# A Nanobody Against YciE: Changes and Their Predicted Effects

The target is the ferritin-like metal-binding protein YciE from Balneolaceae.

Target sequence: MEKEKLQDYTTDLYALLKHTQKAVKTQKSSSKVDHTKAVDLLHDIDVALTEQLNEFDGMEDLLNDGTASTIKEKLATVSGSLAGLMDTQREDPVSKMLRDDYTALSMIASGYTMLHTAALGAGEDHLAEFTKSSLTTIAALITETSRVMPHVVASELDVEQIAEAAETNTQECWNPETMMAEA

Starting nanobody, numbered sequentially along the chain: QVQLVESGGGSVQAGGSLRLSCAASGQILSIFVMGWFRQAPGKEREGVAALKTLTGKTYYADSVKGRFTVSLDNAKNTVYLQMNSLKPEDTALYYCAAARLLGIDFFDPNGYDYWGQGTQVTVSA

Predicted starting complex, target first:
Amino acid sequence: MEKEKLQDYTTDLYALLKHTQKAVKTQKSSSKVDHTKAVDLLHDIDVALTEQLNEFDGMEDLLNDGTASTIKEKLATVSGSLAGLMDTQREDPVSKMLRDDYTALSMIASGYTMLHTAALGAGEDHLAEFTKSSLTTIAALITETSRVMPHVVASELDVEQIAEAAETNTQECWNPETMMAEA
Amino acid sequence: QVQLVESGGGSVQAGGSLRLSCAASGQILSIFVMGWFRQAPGKEREGVAALKTLTGKTYYADSVKGRFTVSLDNAKNTVYLQMNSLKPEDTALYYCAAARLLGIDFFDPNGYDYWGQGTQVTVSA
């Protein structure tokens, strides 16, 4: 029972990672992606997803789903369920690409949280450590995406001079405790 | 819960070279940026170089481009700053810093969560 849940959560997450990686590689090939911060962000995401997928590839017993869909069926289900999200077109504005990236990374973060919880419950210490480390990376990428978005939007709207203010203002909404106390 | 320990400082004549080391220990899997800062007497702490741990991409202040190289040895969890063609103006206390966030200003000390004690570099004319 616990093994079946680990396999189910792993294969669902693997399929989401794979779908997201494919979409990010397509985004990187778009000629619209020329803002330095966006290029760096997409590279960071691609490297992280590639490394996490490689680690999962070494966990063949978790990818072998004896009672659930195969990886191929899981990939097809994810692609169908995410129709419209991460359906990346090379002509899409970069702001739409980053919005989709943020959404997909958030779903991945939840997938890692689910798998980490199941791993702890099953006493799978290596998997628990891997999922926590991976979630830490995904959280950093979500944060990076949110910091880059104002710069991309300001560039698209030809108002680059307000990008740093927009980044600061929007980041304050997530971390109100880090604001200085009133004097 | 990350400790940073710098070493490799010392005295050198202008035109010389030094290599600084920064050994990281603790919960290092949460570190995404390593930076080098310096502070000369009576001046503000300034960013010198930075490295993203995920990708290995490096960033340099204009004053050190082409002379300094930052690198990472993942097996030893150690960041290096190779300083070549040293000038008297490079004289400062050099600090290693680490950040848990990727989207920071690499040369703003406020973006960094962990700091070493510093190692002195002195460049004589």
């Amino acid at each position: 029972m616990e093994k079946e849940k680990l396999q189910d959560y792993t294969t669902d997450l693997y399929a989401l990672l794979k779908h997201t990686q494919k979409a990010v590689k397509t985004q990187k090939s778009s000629s619209k992606v020329d803002h330095t911060k966006a290029v760096d962000l997409l590279h960071d995401i691609d490297v992280a997803l590639t490394e996490q997928l490689n680690e999962f590839d070494g966990m063949e017993d978790l990818l072998n789903d004896g009672t659930a869909s195969t990886i191929k069926e899981k990939l097809a289900t994810v692609s169908g369920s995410l129709a419209g999200l991460m359906d990346t077109q090379r002509e899409d504005p970069v702001s739409k690409m980053l919005r989709d990236d943020y959404t997909a990374l958030s779903m991945i973060a939840s997938g890692y949280t689910m798998l980490h919880t199941a791993a702890l419950g099953a006493g799978e210490d290596h998997l628990a450590e891997f999922t926590k480390s991976s979630l830490t990376t995904i959280a950093a990428l979500i944060t990076e995406t949110s910091r880059v978005m104002p710069h991309v939007v300001a560039s698209e709207l030809d108002v680059e001079q307000i990008a740093e203010a927009a980044e600061t203002n929007t980041q304050e909404c997530w971390n109100p405790e880090t604001m200085m106390a009133e004097a | 819960q990350v400790q940073l320990v710098e070493s490799g400082g010392g005295s050198v004549q202008a035109g010389g070279s030094l290599r600084l080391s920064c050994a990281a220990s603790g919960q290092i899997l949460s570190i995404f940026v390593m930076g080098w800062f310096r502070q000369a007497p009576g001046k503000e702490r300034e960013g010198v170089a930075a490295l993203k741990t995920l990708t290995g991409k490096t960033y340099y202040a204009d004053s050190v481009k082409g002379r300094f190289t930052v690198s990472l040895d993942n097996a030893k969890n150690t960041v290096y700053l190779q300083m070549n063609s040293l000038k008297p103006e490079d004289t400062a206390l050099y600090y290693c810093a680490a950040a848990r966030l990727l989207g920071i200003d690499f040369f703003d000390p406020n973006g960094y969560d962990y700091w070493g004690q510093g190692t002195q570099v002195t460049v004589s004319a």

The structures and binding outcomes here are all computed from predicted interfaces; none has been measured.

## Leu54 to Phe with Gly103 to Lys

Problem: I'm thinking about changing Leu54 to Phe in the binder's second CDR loop, together with Gly103 to Lys in the third. Worth it?

Solution: Probably not; binding is predicted to fall relative to the reference, which here is the starting design. Neither model places the binder reliably on the target, so no contacts can explain the drop, and the two changes cannot be separated. The starting design remains the reference.

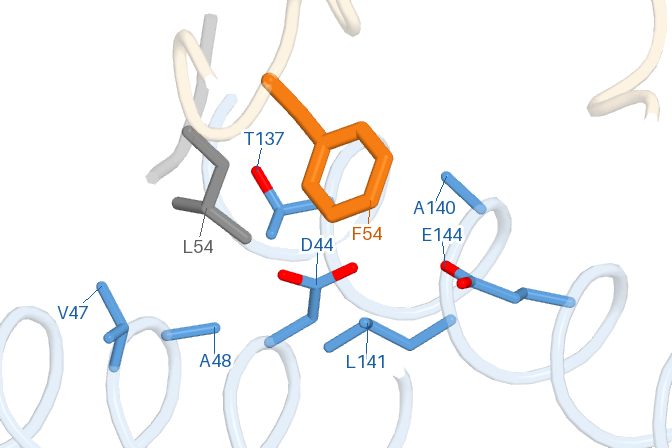
Close-up of Leu54 to Phe, with the old side chain in gray, the new one in orange and target residues, including Asp44, Val47, Ala48 and Ala140, in blue. Here and below, any dashes link polar atoms that lie close in one sampled model; the text follows the consensus of the predictions, so the two can differ.

## Leu101 to Phe with Leu102 to Ile

Problem: Is it true, as my colleague thinks, that changing Leu101 to Phe and Leu102 to Ile, neighbors in the binder's third CDR loop, gives a variant that binds more poorly than the reference?

Solution: Yes, your colleague is right, as far as the prediction goes. All four side chains are greasy, so the variant alters shape more than polarity. With no dependable placement before or after, the contacts offer no explanation. The reference is unchanged.

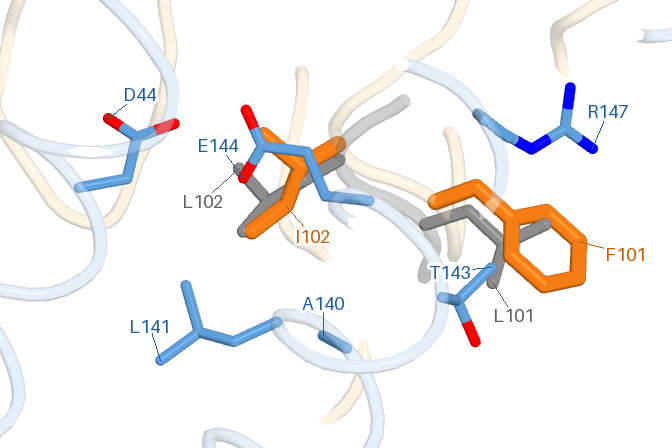
Close-up of Leu101 to Phe and Leu102 to Ile, with target residues including Asp44, Ala140, Glu144 and Arg147.

## Leu29 to Asn

Problem: Please excuse the basic question, but what does changing Leu29 to Asn, in the binder's first CDR loop, do to affinity for the target?

Solution: It raises it, according to the prediction. Leu29 has no reliably modelled contact, whereas Asn29 comes within marginal reach of the target's Ser133. A polar side chain plausibly suits a polar neighbor, but so slight a contact explains little of the gain. Asn29 is carried forward into the new reference.

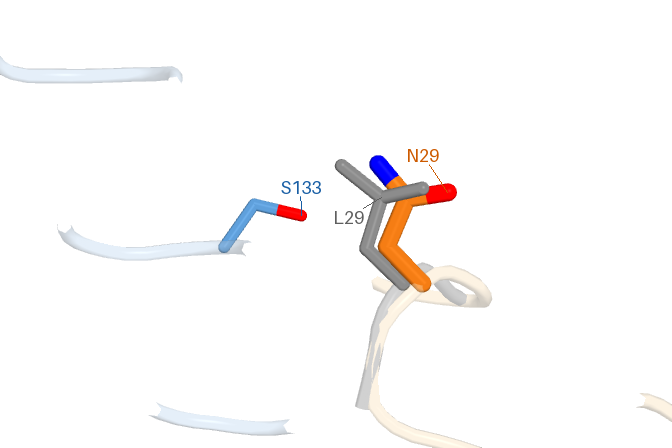
Close-up of Leu29 to Asn beside the target's Ser133.

## Phe32 to Leu with Lys52 to Arg

Problem: Compare the variant that changes Phe32 to Leu in the first CDR loop and Lys52 to Arg in the second with the reference: which binds the target more tightly?

Solution: The reference does, by a large predicted margin. In it, the binder's Phe32 lies against the target's Thr136, Thr137 and Ala140, while Lys52 forms salt bridges with Asp44 and Glu144. The variant has no reliable placement, so both sets of contacts drop out of the model. Arg keeps the positive charge, so loss of charge is not an obvious reason. This pair alone cannot say which change matters. The reference stays.

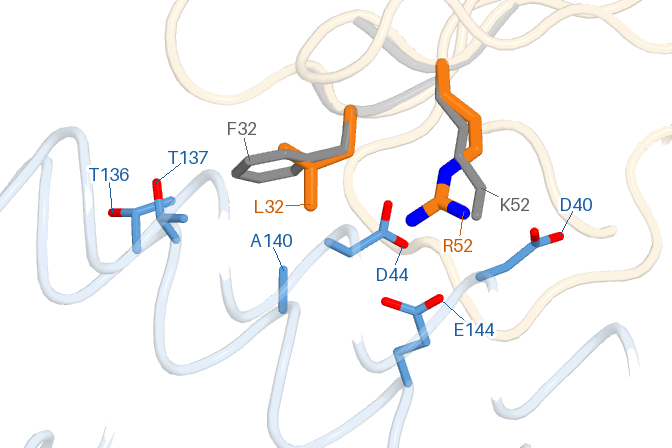
Close-up of Phe32 to Leu and Lys52 to Arg, with the variant laid onto the earlier design's pose near Asp44, Thr136, Thr137, Ala140 and Glu144 of the target.

## Phe32 to Leu

Problem: I'm thinking about Phe32 to Leu on its own, leaving Lys52 alone. Worth it?

Solution: Probably not; predicted binding falls steeply. Phe32 again starts out against the target's Thr136, Thr137 and Ala140, and with Leu32 the model finds no dependable placement. Here the change stands alone, so the loss belongs to it. Leu is greasy but lacks an aromatic ring, which is a likely reason. Phe32 stays in the reference.

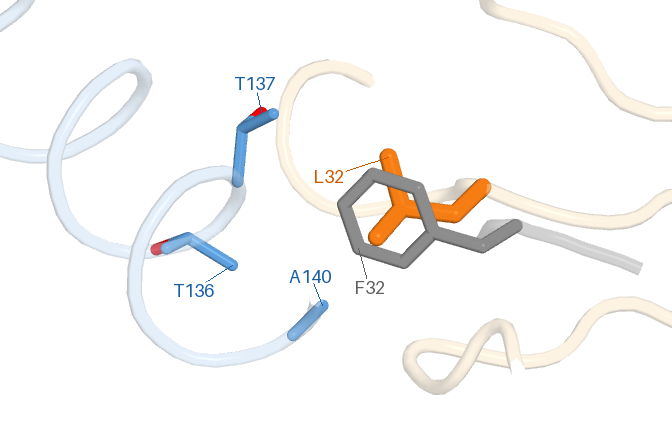
Close-up of Phe32 to Leu, with the target's Thr136, Thr137 and Ala140.

## Leu101 to Arg with Gly111 to Glu

Problem: Is it true, as my colleague thinks, that changing Leu101 to Arg and Gly111 to Glu, both in the third CDR loop, makes the binder bind more poorly than the reference?

Solution: No, it is predicted to bind much more strongly. Leu101 only grazes the target's Thr143 and Arg147, and Gly111 has no steady contact. Afterwards Glu111 forms a salt bridge with Arg147, and the binder's Lys52 also settles against Asp44. Arg101 sits near Arg147, where two positive charges should repel, so the opposite charge of Glu111 is the likelier help, though the pair was never split. Both changes are carried forward.

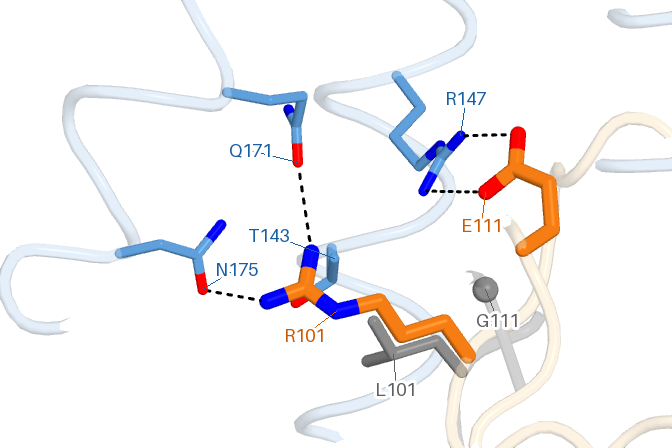
Close-up of Leu101 to Arg and Gly111 to Glu, with target residues including Thr143 and Arg147.

## Phe32 to Ser with Leu102 to Tyr

Problem: Please excuse another basic question, but what does changing Phe32 to Ser and Leu102 to Tyr do to affinity for the target?

Solution: It reduces it sharply, by prediction. The reference has Phe32 against Thr136, Thr137 and Ala140, and Leu102 against Glu144. The variant has no trustworthy placement. Ser is small and polar, a poor stand-in for an aromatic ring, but the share due to Tyr102 is unknown. The reference stays.

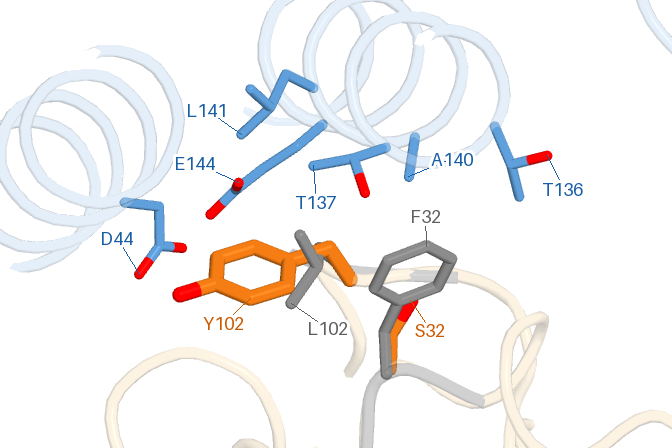
Close-up of Phe32 to Ser and Leu102 to Tyr, with the variant laid onto the earlier design's pose near Thr136, Thr137, Ala140 and Glu144 of the target.

## Leu54 to Asn

Problem: Compare the Leu54 to Asn variant, changed in the second CDR loop, with the reference: which binds the target more tightly?

Solution: The reference, with a large predicted advantage. Its Leu54 nestles against the target's Asp44, Val47 and Ala48; with Asn54, no reliable placement remains. As the only change, it accounts for the loss. Polar Asn is probably a poor match for Val47 and Ala48. Leu54 is kept.

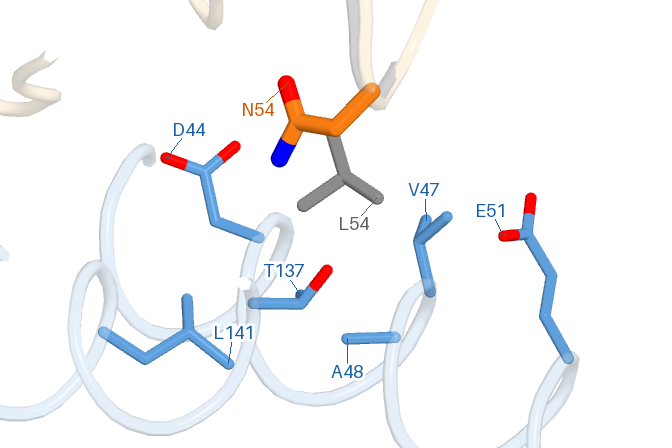
Close-up of Leu54 to Asn, with target residues including Asp44, Val47 and Ala48.

## Phe32 to Ala with Leu102 to Phe

Problem: I'm thinking about Phe32 to Ala and Leu102 to Phe, which moves an aromatic ring from the first CDR loop to the third. Worth it?

Solution: Probably not; a large drop in binding is predicted. Phe32's contacts with Thr136, Thr137 and Ala140, and Leu102's with Glu144, have no reliable counterpart in the variant. Ala is likely too small to fill the place of Phe32, and a ring at 102 does not make up for it. The reference is unchanged.

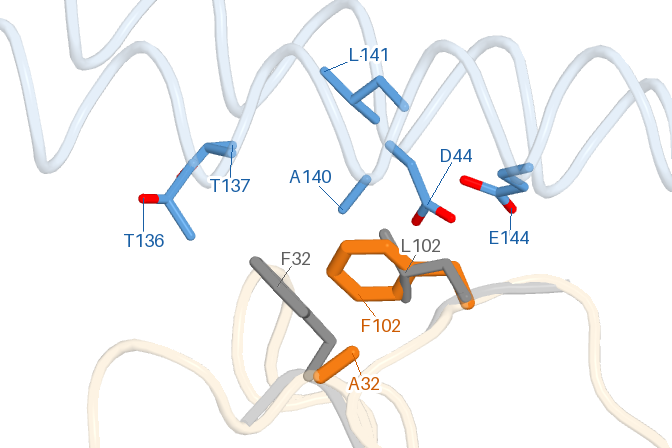
Close-up of Phe32 to Ala and Leu102 to Phe, with the variant laid onto the earlier design's pose near Thr136, Thr137, Ala140 and Glu144 of the target.

## Thr55 to Asp with Leu102 to Phe

Problem: Is it true, as my colleague thinks, that the variant with Thr55 to Asp in the second CDR loop and Leu102 to Phe in the third binds more poorly than the reference?

Solution: Yes, the prediction agrees with your colleague. Thr55 touches the target's His43, Asp44 and Val47; Asp55 hydrogen-bonds to His43 but lies near Asp44, where two negative charges should repel. Phe102 reaches more of the target than Leu102 did, adding Asp44, Ala140 and Leu141 to Glu144. Against that, Lys57 loses its salt bridge with Asp40, Gly103 its backbone hydrogen bond to Arg147, and Lys52 its packing against Asp44. The two changes cannot be judged separately, and neither is kept.

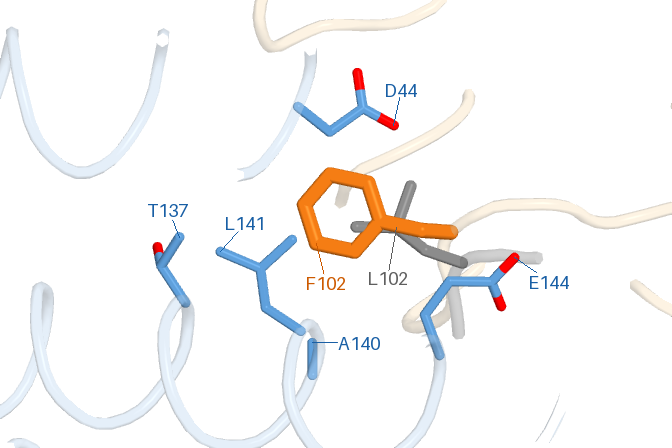
Close-up of Leu102 to Phe, with the target's Asp44, Ala140, Leu141 and Glu144 among the residues drawn.

## Phe32 to Ile with Tyr59 to His

Problem: Please excuse the basic question, but what does changing Phe32 to Ile and Tyr59 to His, the latter near the second CDR loop, do to affinity?

Solution: It reduces it greatly, by prediction. Phe32's contacts with Thr136, Thr137 and Ala140 and Tyr59's hydrogen bond to the target's Asp40 both vanish with the reliable placement. Ile, like Leu, is greasy without being aromatic, which may be the weakness. The effect of His59 is not isolated. The reference stays.

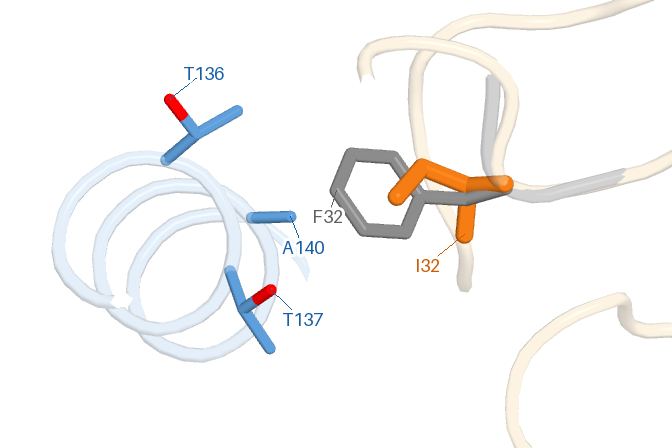
Close-up of Phe32 to Ile, with the variant laid onto the earlier design's pose near Thr136, Thr137 and Ala140 of the target.

## Arg100 to Pro with Phe106 to Tyr

Problem: Compare the variant with Arg100 to Pro and Phe106 to Tyr, both in the third CDR loop, with the reference: which binds the target more tightly?

Solution: The variant, by prediction. Yet none of the four side chains has a steady contact with the target, and Lys52 even loses its packing against Asp44. The contacts therefore do not explain the gain. Pro is rigid and might steady the loop, but that is only a guess. Both changes are carried forward.

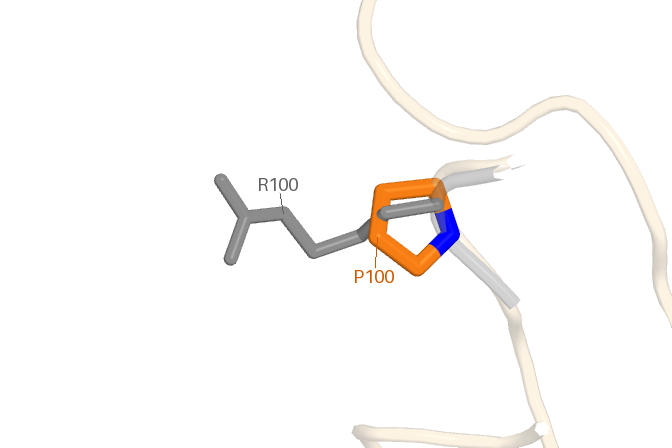
Close-up of Arg100 to Pro, where no target residue is close enough to be drawn.

## Leu102 to Lys with Glu111 to Asp

Problem: I'm thinking about Leu102 to Lys and Glu111 to Asp in the third CDR loop. Worth it?

Solution: Probably not; predicted binding drops heavily. In the reference, Leu102 rests on the target's Ala140 and Glu144, and Glu111 forms a salt bridge with Arg147. The variant has no dependable placement. Asp keeps the negative charge but is shorter, and Lys puts a charge where a greasy side chain touched Ala140; either could hurt. The reference is unchanged.

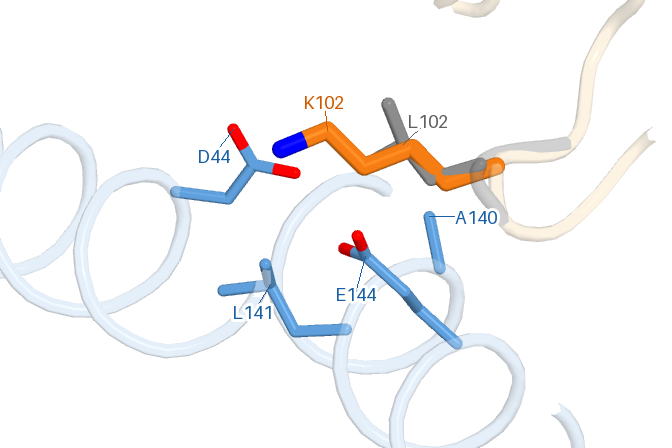
Close-up of Leu102 to Lys, with the variant laid onto the earlier design's pose near Asp44, Ala140, Leu141 and Glu144 of the target.

## Phe32 to Met with Leu102 to Val

Problem: Is it true, as my colleague thinks, that changing Phe32 to Met and Leu102 to Val makes the binder bind more poorly than the reference?

Solution: Yes, and by a wide predicted margin. Phe32's contacts with Thr136, Thr137 and Ala140, and Leu102's with Ala140 and Glu144, are lost along with a reliable placement. Met is sizeable and greasy but not aromatic, which again may count against it. Val102's part is unclear. Neither change is kept.

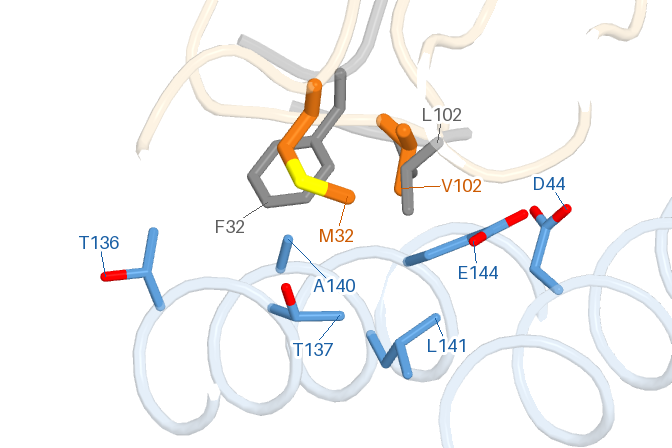
Close-up of Phe32 to Met and Leu102 to Val, with target residues including Thr136, Thr137, Ala140 and Glu144.

## Leu54 to Phe with Arg101 to His

Problem: Please excuse the basic question, but what does changing Leu54 to Phe and Arg101 to His do to affinity for the target?

Solution: It reduces it strongly, by prediction. Phe54 still meets Asp44 and Val47 but loses Ala48, perhaps because the bulkier ring fits less well. His101 has no steady contact, which removes Arg101's awkward closeness to Arg147, and Lys52 gains packing against Asp44. These modest shifts do not account for so large a fall. The reference stays.

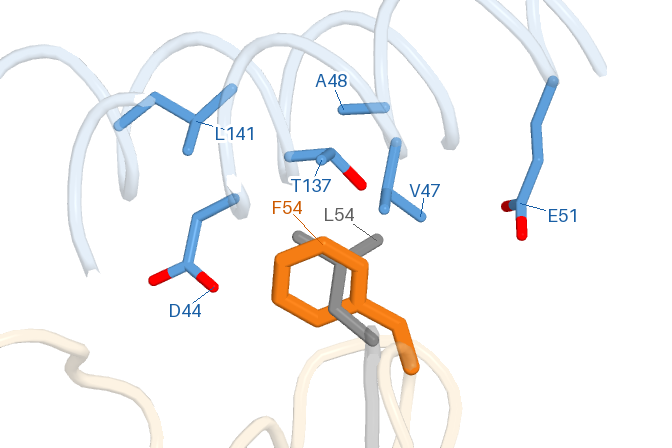
Close-up of Leu54 to Phe, with target residues including Asp44, Val47 and Ala48.

## Phe107 to Leu

Problem: Compare the Phe107 to Leu variant, changed in the third CDR loop, with the reference: which binds the target more tightly?

Solution: Neither; they look equivalent in predicted binding. Residue 107 has no steady contact with the target as Phe or as Leu, which fits the flat result. Gly103 loses its backbone hydrogen bond to Arg147, with no visible penalty. The change is not adopted.

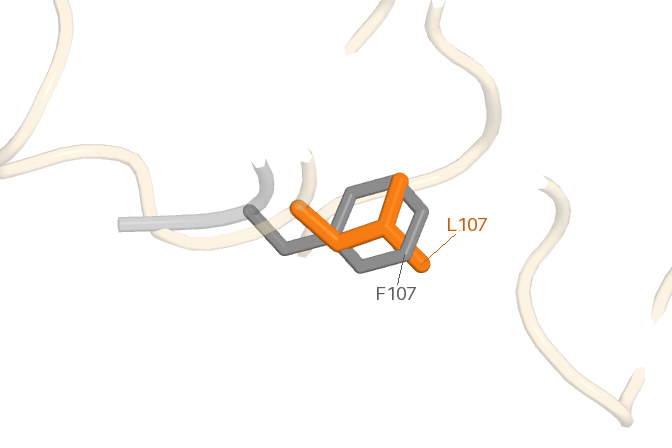
Close-up of Phe107 to Leu, where no target residue is close enough to be drawn.

## The Best Design

The best design overall is therefore the reference that carries Asn29, Pro100, Arg101, Tyr106 and Glu111. Its predicted gain over the starting design is large, though its modelled interface is only moderately confident.

Final nanobody sequence: QVQLVESGGGSVQAGGSLRLSCAASGQINSIFVMGWFRQAPGKEREGVAALKTLTGKTYYADSVKGRFTVSLDNAKNTVYLQMNSLKPEDTALYYCAAAPRLGIDYFDPNEYDYWGQGTQVTVSA

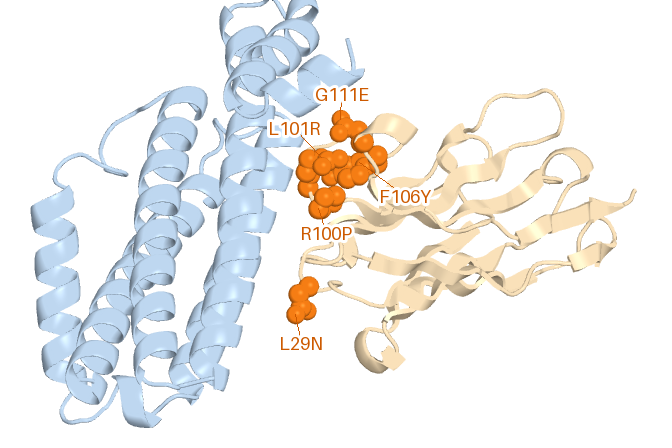
The whole final complex, with the target in pale blue, the binder in pale orange and the side chains that differ from the start as orange spheres.

## What This Target Wants From a Binder

The predictions favor an aromatic side chain at binder position 32, facing the target's Thr136, Thr137 and Ala140. Leu alone fails there, and Ser, Ala, Ile and Met fail in company with other changes. Position 54 favors Leu against Asp44, Val47 and Ala48: Asn alone is costly, and Phe does poorly in both pairings tried.

Charge should complement the target. Lys52 and Lys57 answer the acidic Asp44 and Asp40, while Glu111 answers Arg147. Lys52 to Arg and Glu111 to Asp appear only in losing pairs, so how strict those positions are remains open. An acidic residue at position 55, near Asp44, looks unwise, though it too was tested only in a pair.

Leu102, beside Ala140 and Glu144, is best left alone for now: every replacement tried accompanies a predicted loss, but never by itself. Arg101 belongs to the best design despite sitting near Arg147, so its own value is uncertain. Finally, contacts are not the whole story. Pro100 and Tyr106 arrive with a predicted gain without touching the target, and Phe102 touches more of it in a variant that is predicted to bind less well.